Nanobody variants against a DUF2007 domain-containing protein

The surface this nanobody covered on its target, a DUF2007 domain-containing protein from Bacteroidota, consisted of a strand near the N-terminus, a helix near the C-terminus and a few loop residues. The structures were modelled, and every verdict on binding was a prediction drawn from them, with nothing measured.

Target sequence: MQKDWVLIYTTTNNNSAQIVKSVLGSEGINAVVVNKRDSMNLHLNNASVELYVKSNDAIKAVNIINKNEL

Starting nanobody: EVKLVESGGGLVQPGGSLRLSCAASGGSGSFVISGWYRQTPGKQRDLVADILDDGNTKYGDSVKGRFTISRDNTKNTVYLQMNSLKPEDTAVYYCARLRGFGGKPERIAEVYWGQGTQVTVSS

Here is the predicted structure of the unmutated complex.
Amino acid sequence: MQKDWVLIYTTTNNNSAQIVKSVLGSEGINAVVVNKRDSMNLHLNNASVELYVKSNDAIKAVNIINKNEL
Amino acid sequence: EVKLVESGGGLVQPGGSLRLSCAASGGSGSFVISGWYRQTPGKQRDLVADILDDGNTKYGDSVKGRFTISRDNTKNTVYLQMNSLKPEDTAVYYCARLRGFGGKPERIAEVYWGQGTQVTVSS
């Protein structure tokens, strides 16, 4: 049964989110990037790029991000 | 600063039971995921069980039906009830808990680990 998606990483830089997604992908973890900075959010302070993983992967994903100093 | 305190490990005979506890102190905020992992020397930590903030649980295949994870939010504590223990359950058991961060920019979710508690199943 598929678990809910969990927010584990936010940034104001889409490139940073894509790098994190790529690193997690190399470890077999699917990540989804939601770019809320895109069209409706013109406030740089409020806009964020969010990265979600499946709940089963969340603790492992955070460990990978920390290990790679991202 | 969040601190996780594990307890309840020890030596038990095959077929016995143990109850592990993981109390969180020293911090605020909610945990999105709380879980138990175990590790034998030379191996990676394997998921034993986790519980989400909505109450959903997941178990490793080798413990399903024998172990039960639960949570008491009033004590900020997560439990692992371990029944029908087998020698292959012998390991160091670690509590791990993931904190949510409310959508702040430029943040990574934080994972906290306990120090581990030894469980030994031997006759």

Numbering is sequential along each chain, not an antibody scheme, and residues belong to the nanobody unless marked as the target's. Each mutant was made from the running best, initially the starting sequence.

F101L changed a CDR3 phenylalanine that lay against target strand residues L7, I8, Y9 and T10. The prediction marked it as affinity-neutral, and it was not kept. Leucine reached the same residues, which suggested that a smaller hydrophobic side chain could do the ring's job.

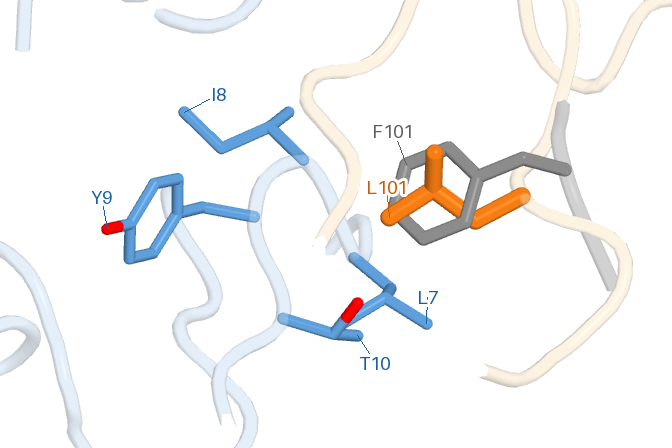
F101L beside target L7, I8, Y9 and T10, with the old side chain gray, the new one orange and target residues blue. Dashes in these pictures mark polar contacts in a single prediction; only those that persist from model to model count as bonds in the text.

I33L altered a CDR1 residue resting on S55 of the target helix. Predicted affinity stayed flat, so isoleucine remained. Leucine also touched target S55, and neither a new hydrogen bond from D50 to that serine nor a contact between L52 and target D4 brought a clear benefit.

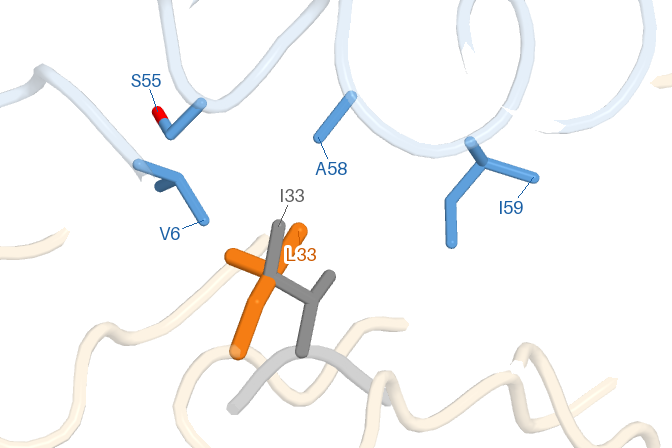
I33L with target V6, S55, A58 and I59.

R107G removed the side chain of a CDR3 arginine whose backbone was hydrogen-bonded to that of target T10. The predicted effect on binding was strongly favorable, and this became the running best. Glycine kept that bond and added another to T10. P105 gained a backbone bond with target T11 and contact with target N46, while E106 lost its bond to target T10. Glycine's flexibility or small size probably let the loop fit the strand better.

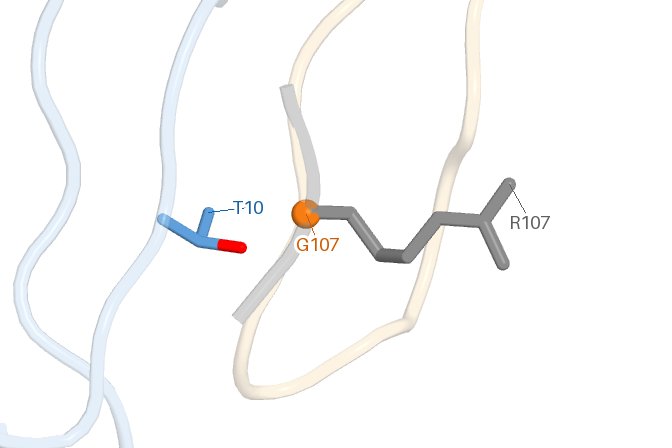
R107G with target T10.

G107Q put glutamine in place of the glycine now bonded to target T10. It was predicted to reduce affinity sharply and was dropped. Glutamine retained those bonds, and E106 gained bonds to target T10, T11 and T12, but P105 lost its backbone pairing with target T11. A side chain here may have forced a less suitable loop shape.

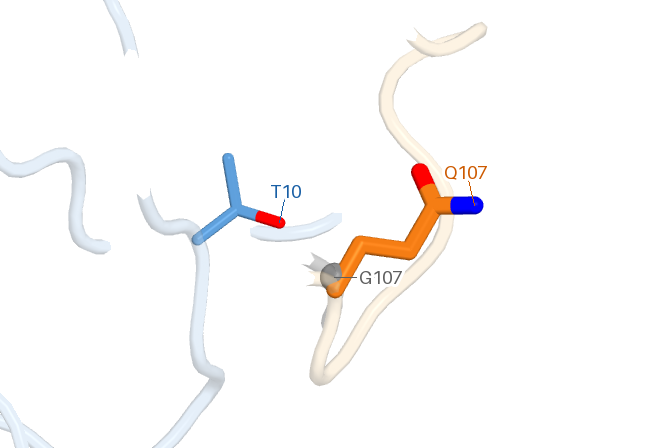
G107Q with target T10.

I33L was tried again on the R107G background, where isoleucine touched target V6 and S55. Computed affinity was about level, leaving the running best in place. Leucine only grazed target S55 and A58, and A96 and L98 lost contacts with the helix. A new bond from E106 to the target T12 backbone may have compensated.

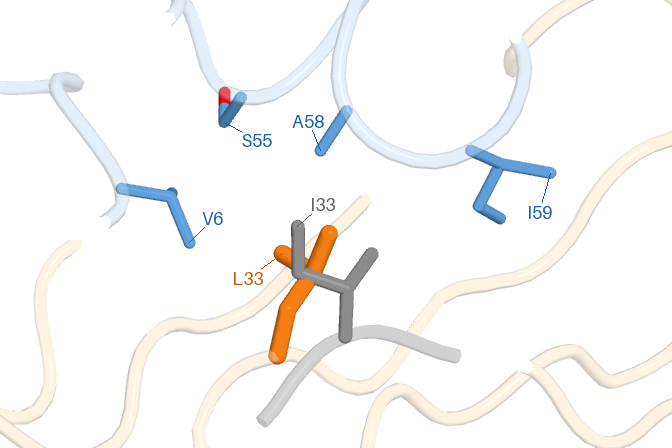
I33L beside target V6, S55, A58 and I59.

I33W replaced that same isoleucine, against target V6 and S55, with a much larger residue. The modelled effect on binding was favorable, and it was carried forward with R107G. Tryptophan lay across target S55, A58 and I59 and hydrogen-bonded to the S55 backbone. Elsewhere, V32 met target V6, L47 met target N56 and D50 bonded to target S55, though A96 and W113 eased off target I59. The indole probably helped by combining a broad surface with a hydrogen-bond donor, which isoleucine and leucine lack.

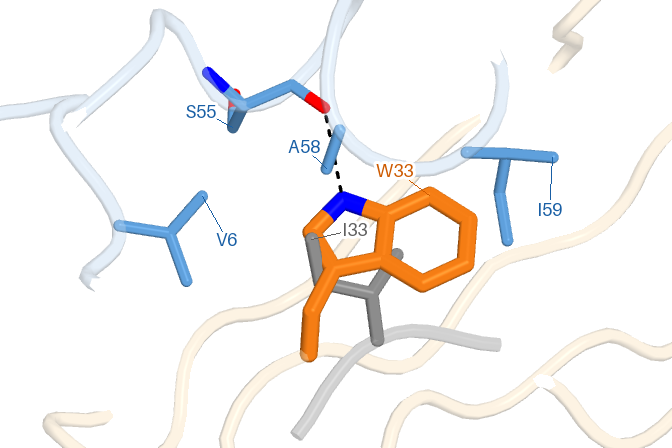
I33W with target V6, S55, A58 and I59.

I108V shortened a CDR3 side chain that sat against target helix residues V62 and I65. It came out affinity-neutral in the prediction and was not adopted. Valine held both contacts, so the extra carbon seemed dispensable.

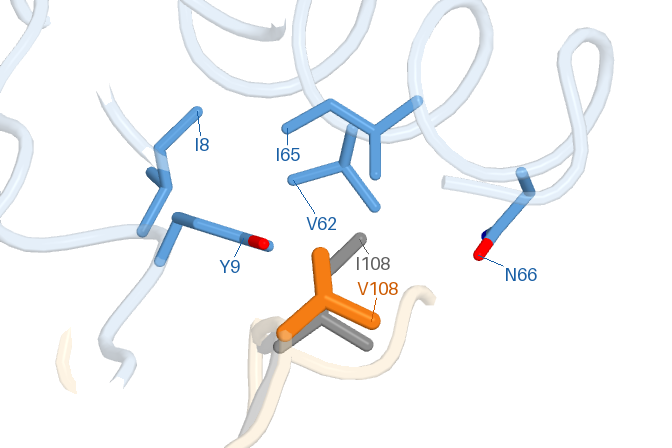
I108V with target I8, Y9, V62, I65 and N66.

N56W changed the nanobody's own N56, in CDR2, which touched target K3 and hydrogen-bonded to target D4. Expected affinity hardly moved, and asparagine stayed. Tryptophan contacted both residues without the bond, while A96 and W113 regained target I59. Added packing may have offset the lost polar contact.

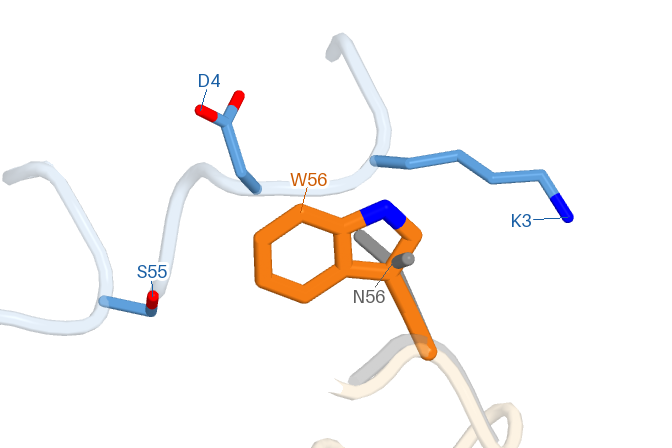
N56W with target K3, D4 and S55.

A96K put lysine at the base of CDR3, where alanine only brushed target I59. The predicted effect on binding was strongly unfavorable, and it was discarded. Lysine reached target I59, but Y37 lost its contact there, and W33 lost both its bond to target S55 and its contact with target A58. A long, charged side chain probably crowded this hydrophobic patch.

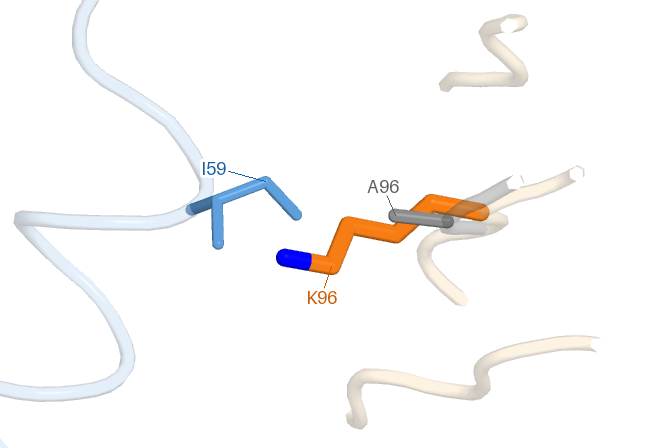
A96K with target I59.

A96M replaced the same alanine at the edge of target I59 with methionine. The prediction classed it as affinity-reducing, so alanine stayed. Methionine pressed against I59, but W33 again lost its hydrogen bond, and V32 and L47 lost their contacts with target V6 and N56. Bulk was the likely shared problem, with lysine's charge perhaps adding to the cost.

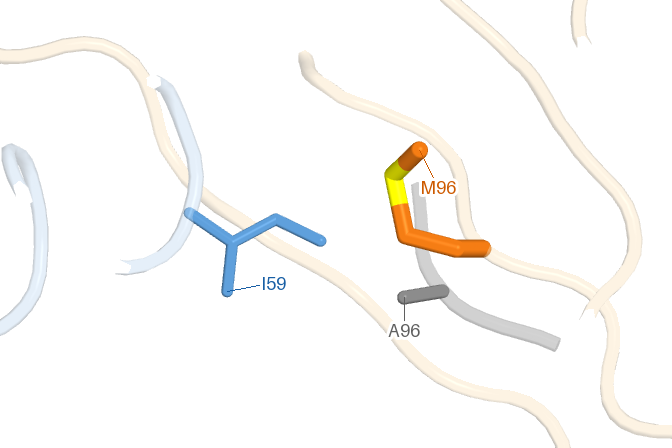
A96M with target I59.

N56Y returned to the CDR2 asparagine that touched target K3 and bonded to target D4. Predicted affinity was flat, and the change was left out. Tyrosine lay against both residues, and K58 formed a salt bridge with target D4. As with tryptophan, a ring seemed to offer no net advantage beside this charged loop.

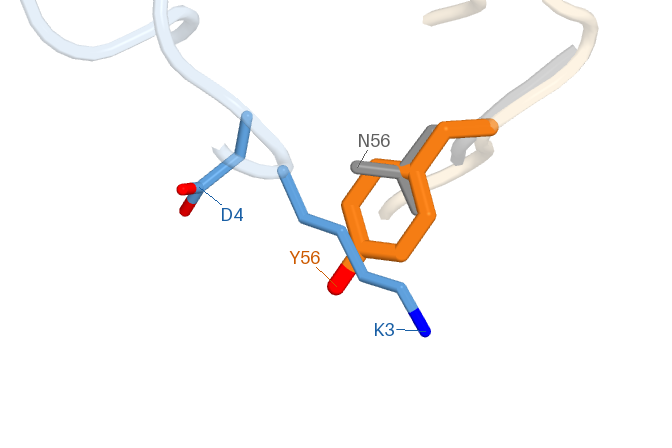
N56Y with target K3 and D4.

D54N neutralized a CDR2 aspartate that had no consistent contact with the target. Its computed effect on binding was favorable, and it joined I33W/R107G in the running best. Asparagine hydrogen-bonded to the backbone of target K3. K58 formed a salt bridge with target D4, while nanobody N56 traded its bond to D4 for packing. The amide likely helped by supplying a donor, and perhaps by removing a negative charge near target D4.

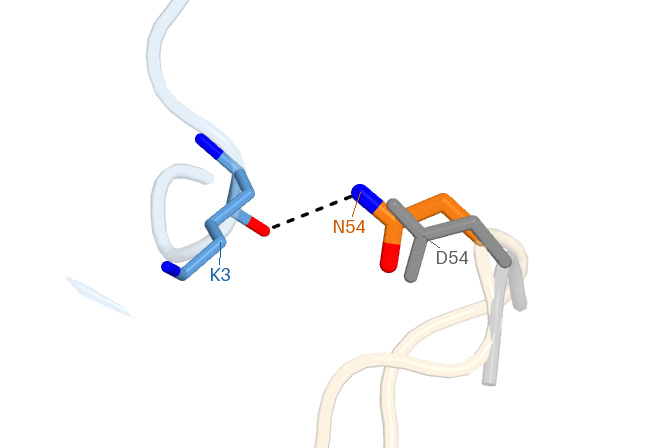
D54N with target K3.

L52I moved the branch point of a CDR2 side chain that touched target D4, V6 and S55. It was predicted to be affinity-neutral and was not kept. Isoleucine retained only the D4 contact, suggesting that the other contacts contributed little from this position.

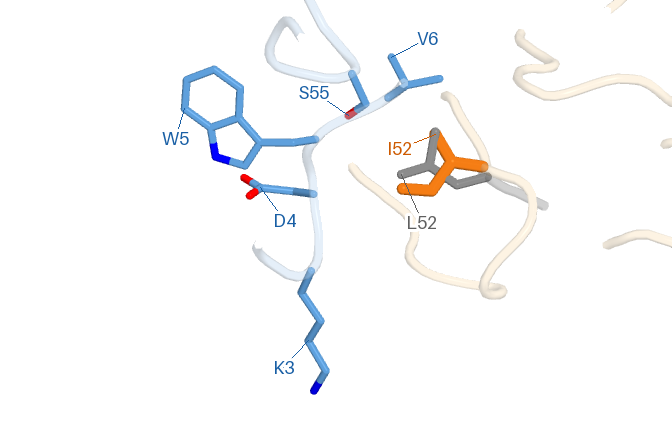
L52I with target K3, D4, W5, V6 and S55.

G107Q was retested on I33W/D54N/R107G, where glycine still bonded through its backbone to target T10. Predicted affinity went down, and glycine was retained. Glutamine preserved the backbone pairing but lost the additional bond to T10, and E106 came away from target T12. This again pointed to a poorer fit of the loop.

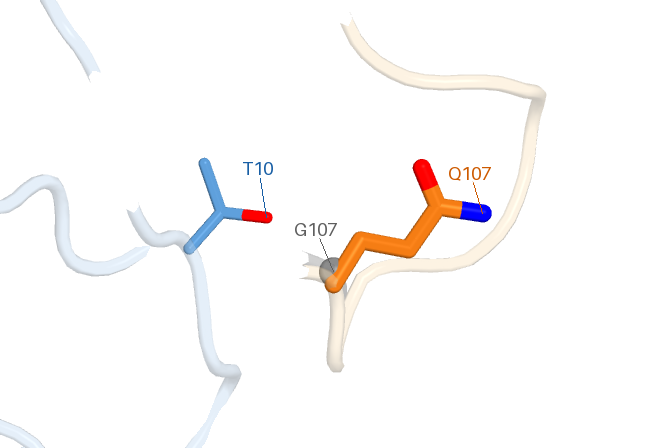
G107Q beside target T10.

G107T placed a shorter, branched side chain on that glycine opposite target T10. The modelled effect on binding was strongly unfavorable, and it was rejected. Threonine likewise kept only the backbone pairing. With arginine, glutamine and threonine all trailing glycine, the site probably lacked room or needed a backbone shape that glycine adopts most easily.

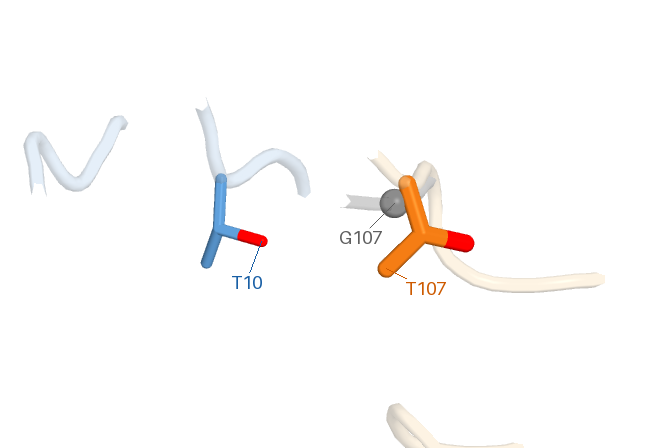
G107T with target T10.

E106S trimmed a CDR3 glutamate that touched target T11 and T12 and hydrogen-bonded to the latter. The prediction labelled it affinity-neutral, and glutamate stayed. Serine made only glancing contact with target T10 and T11, so the glutamate's interactions seemed to be worth little overall.

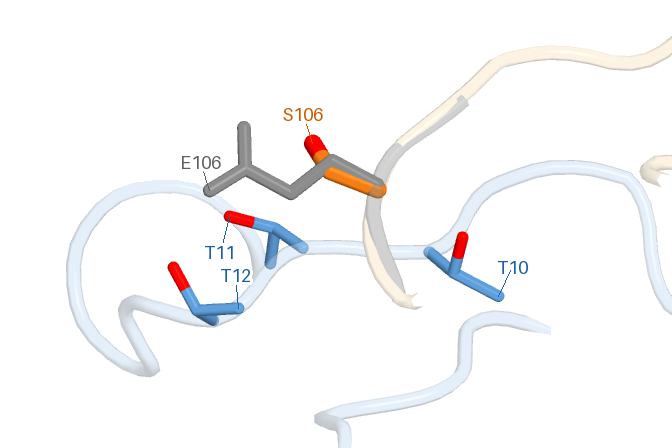
E106S with target T10, T11 and T12.

K104N changed a CDR3 lysine that scarcely reached target T10. Computed affinity held steady, as did the running best. The new residue bonded to T10 through its backbone, and E106 gained a bond to target T11. The contacts did not explain why these additions brought no gain.

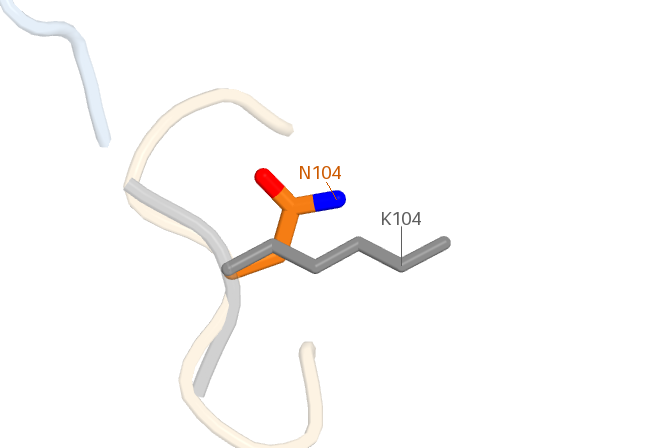
K104N, with no target residue close enough to be drawn.

D50Y replaced a CDR2 aspartate that touched and hydrogen-bonded to target S55. Its predicted effect on binding was strongly unfavorable, and aspartate was kept. Tyrosine contacted target S55 and N56 and bonded to the latter, but L52 lost target D4 and V6, and N54 lost its bond to target K3. The ring may have pushed CDR2 away from the target's N-terminal segment.

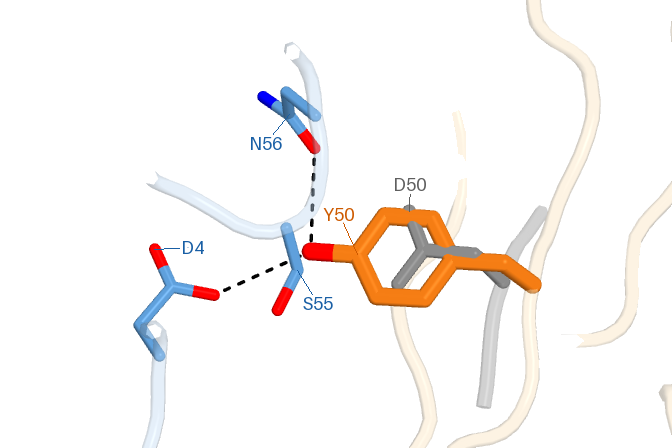
D50Y with target D4, S55 and N56.

The best design overall was I33W/D54N/R107G, which was predicted to bind far better than the start and had a confidently modelled interface.

Final sequence: EVKLVESGGGLVQPGGSLRLSCAASGGSGSFVWSGWYRQTPGKQRDLVADILDNGNTKYGDSVKGRFTISRDNTKNTVYLQMNSLKPEDTAVYYCARLRGFGGKPEGIAEVYWGQGTQVTVSS

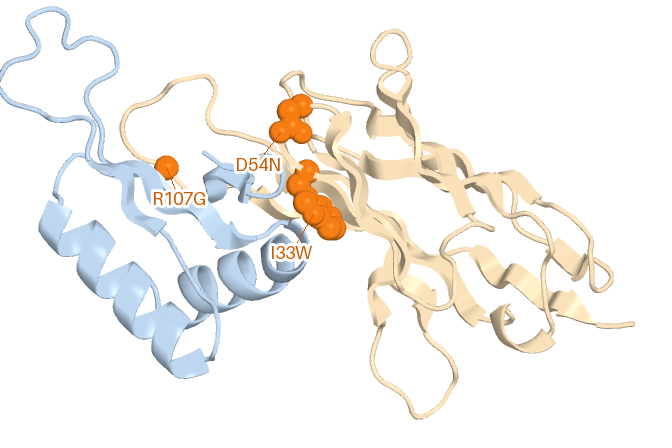
The whole final complex, with the target pale blue, the nanobody pale orange and the side chains that differ from the start as orange spheres.

Along the target strand, the predictions favored backbone pairing, with A109 opposite target I8, G107 opposite target T10 and P105 opposite target T11. Position 107 did best as glycine, while either phenylalanine or leucine at 101 covered the strand.

On the target helix, they favored hydrophobic cover of A58, I59, V62 and I65, supplied by the nanobody's W33, Y37, L98, I108 and V111. Tryptophan was preferred at 33, alanine at 96, and either isoleucine or valine served at 108. Around target K3, D4 and S55, the favored design used polar partners: a neutral donor at 54, lysine at 58 and a compact aspartate at 50.

Nanobody positions 52, 56, 104 and 106 tolerated the changes tried without a predicted gain. The things to avoid were a side chain at 107, a long residue at 96 and a bulky ring at 50, all of which lowered predicted affinity even when new contacts appeared.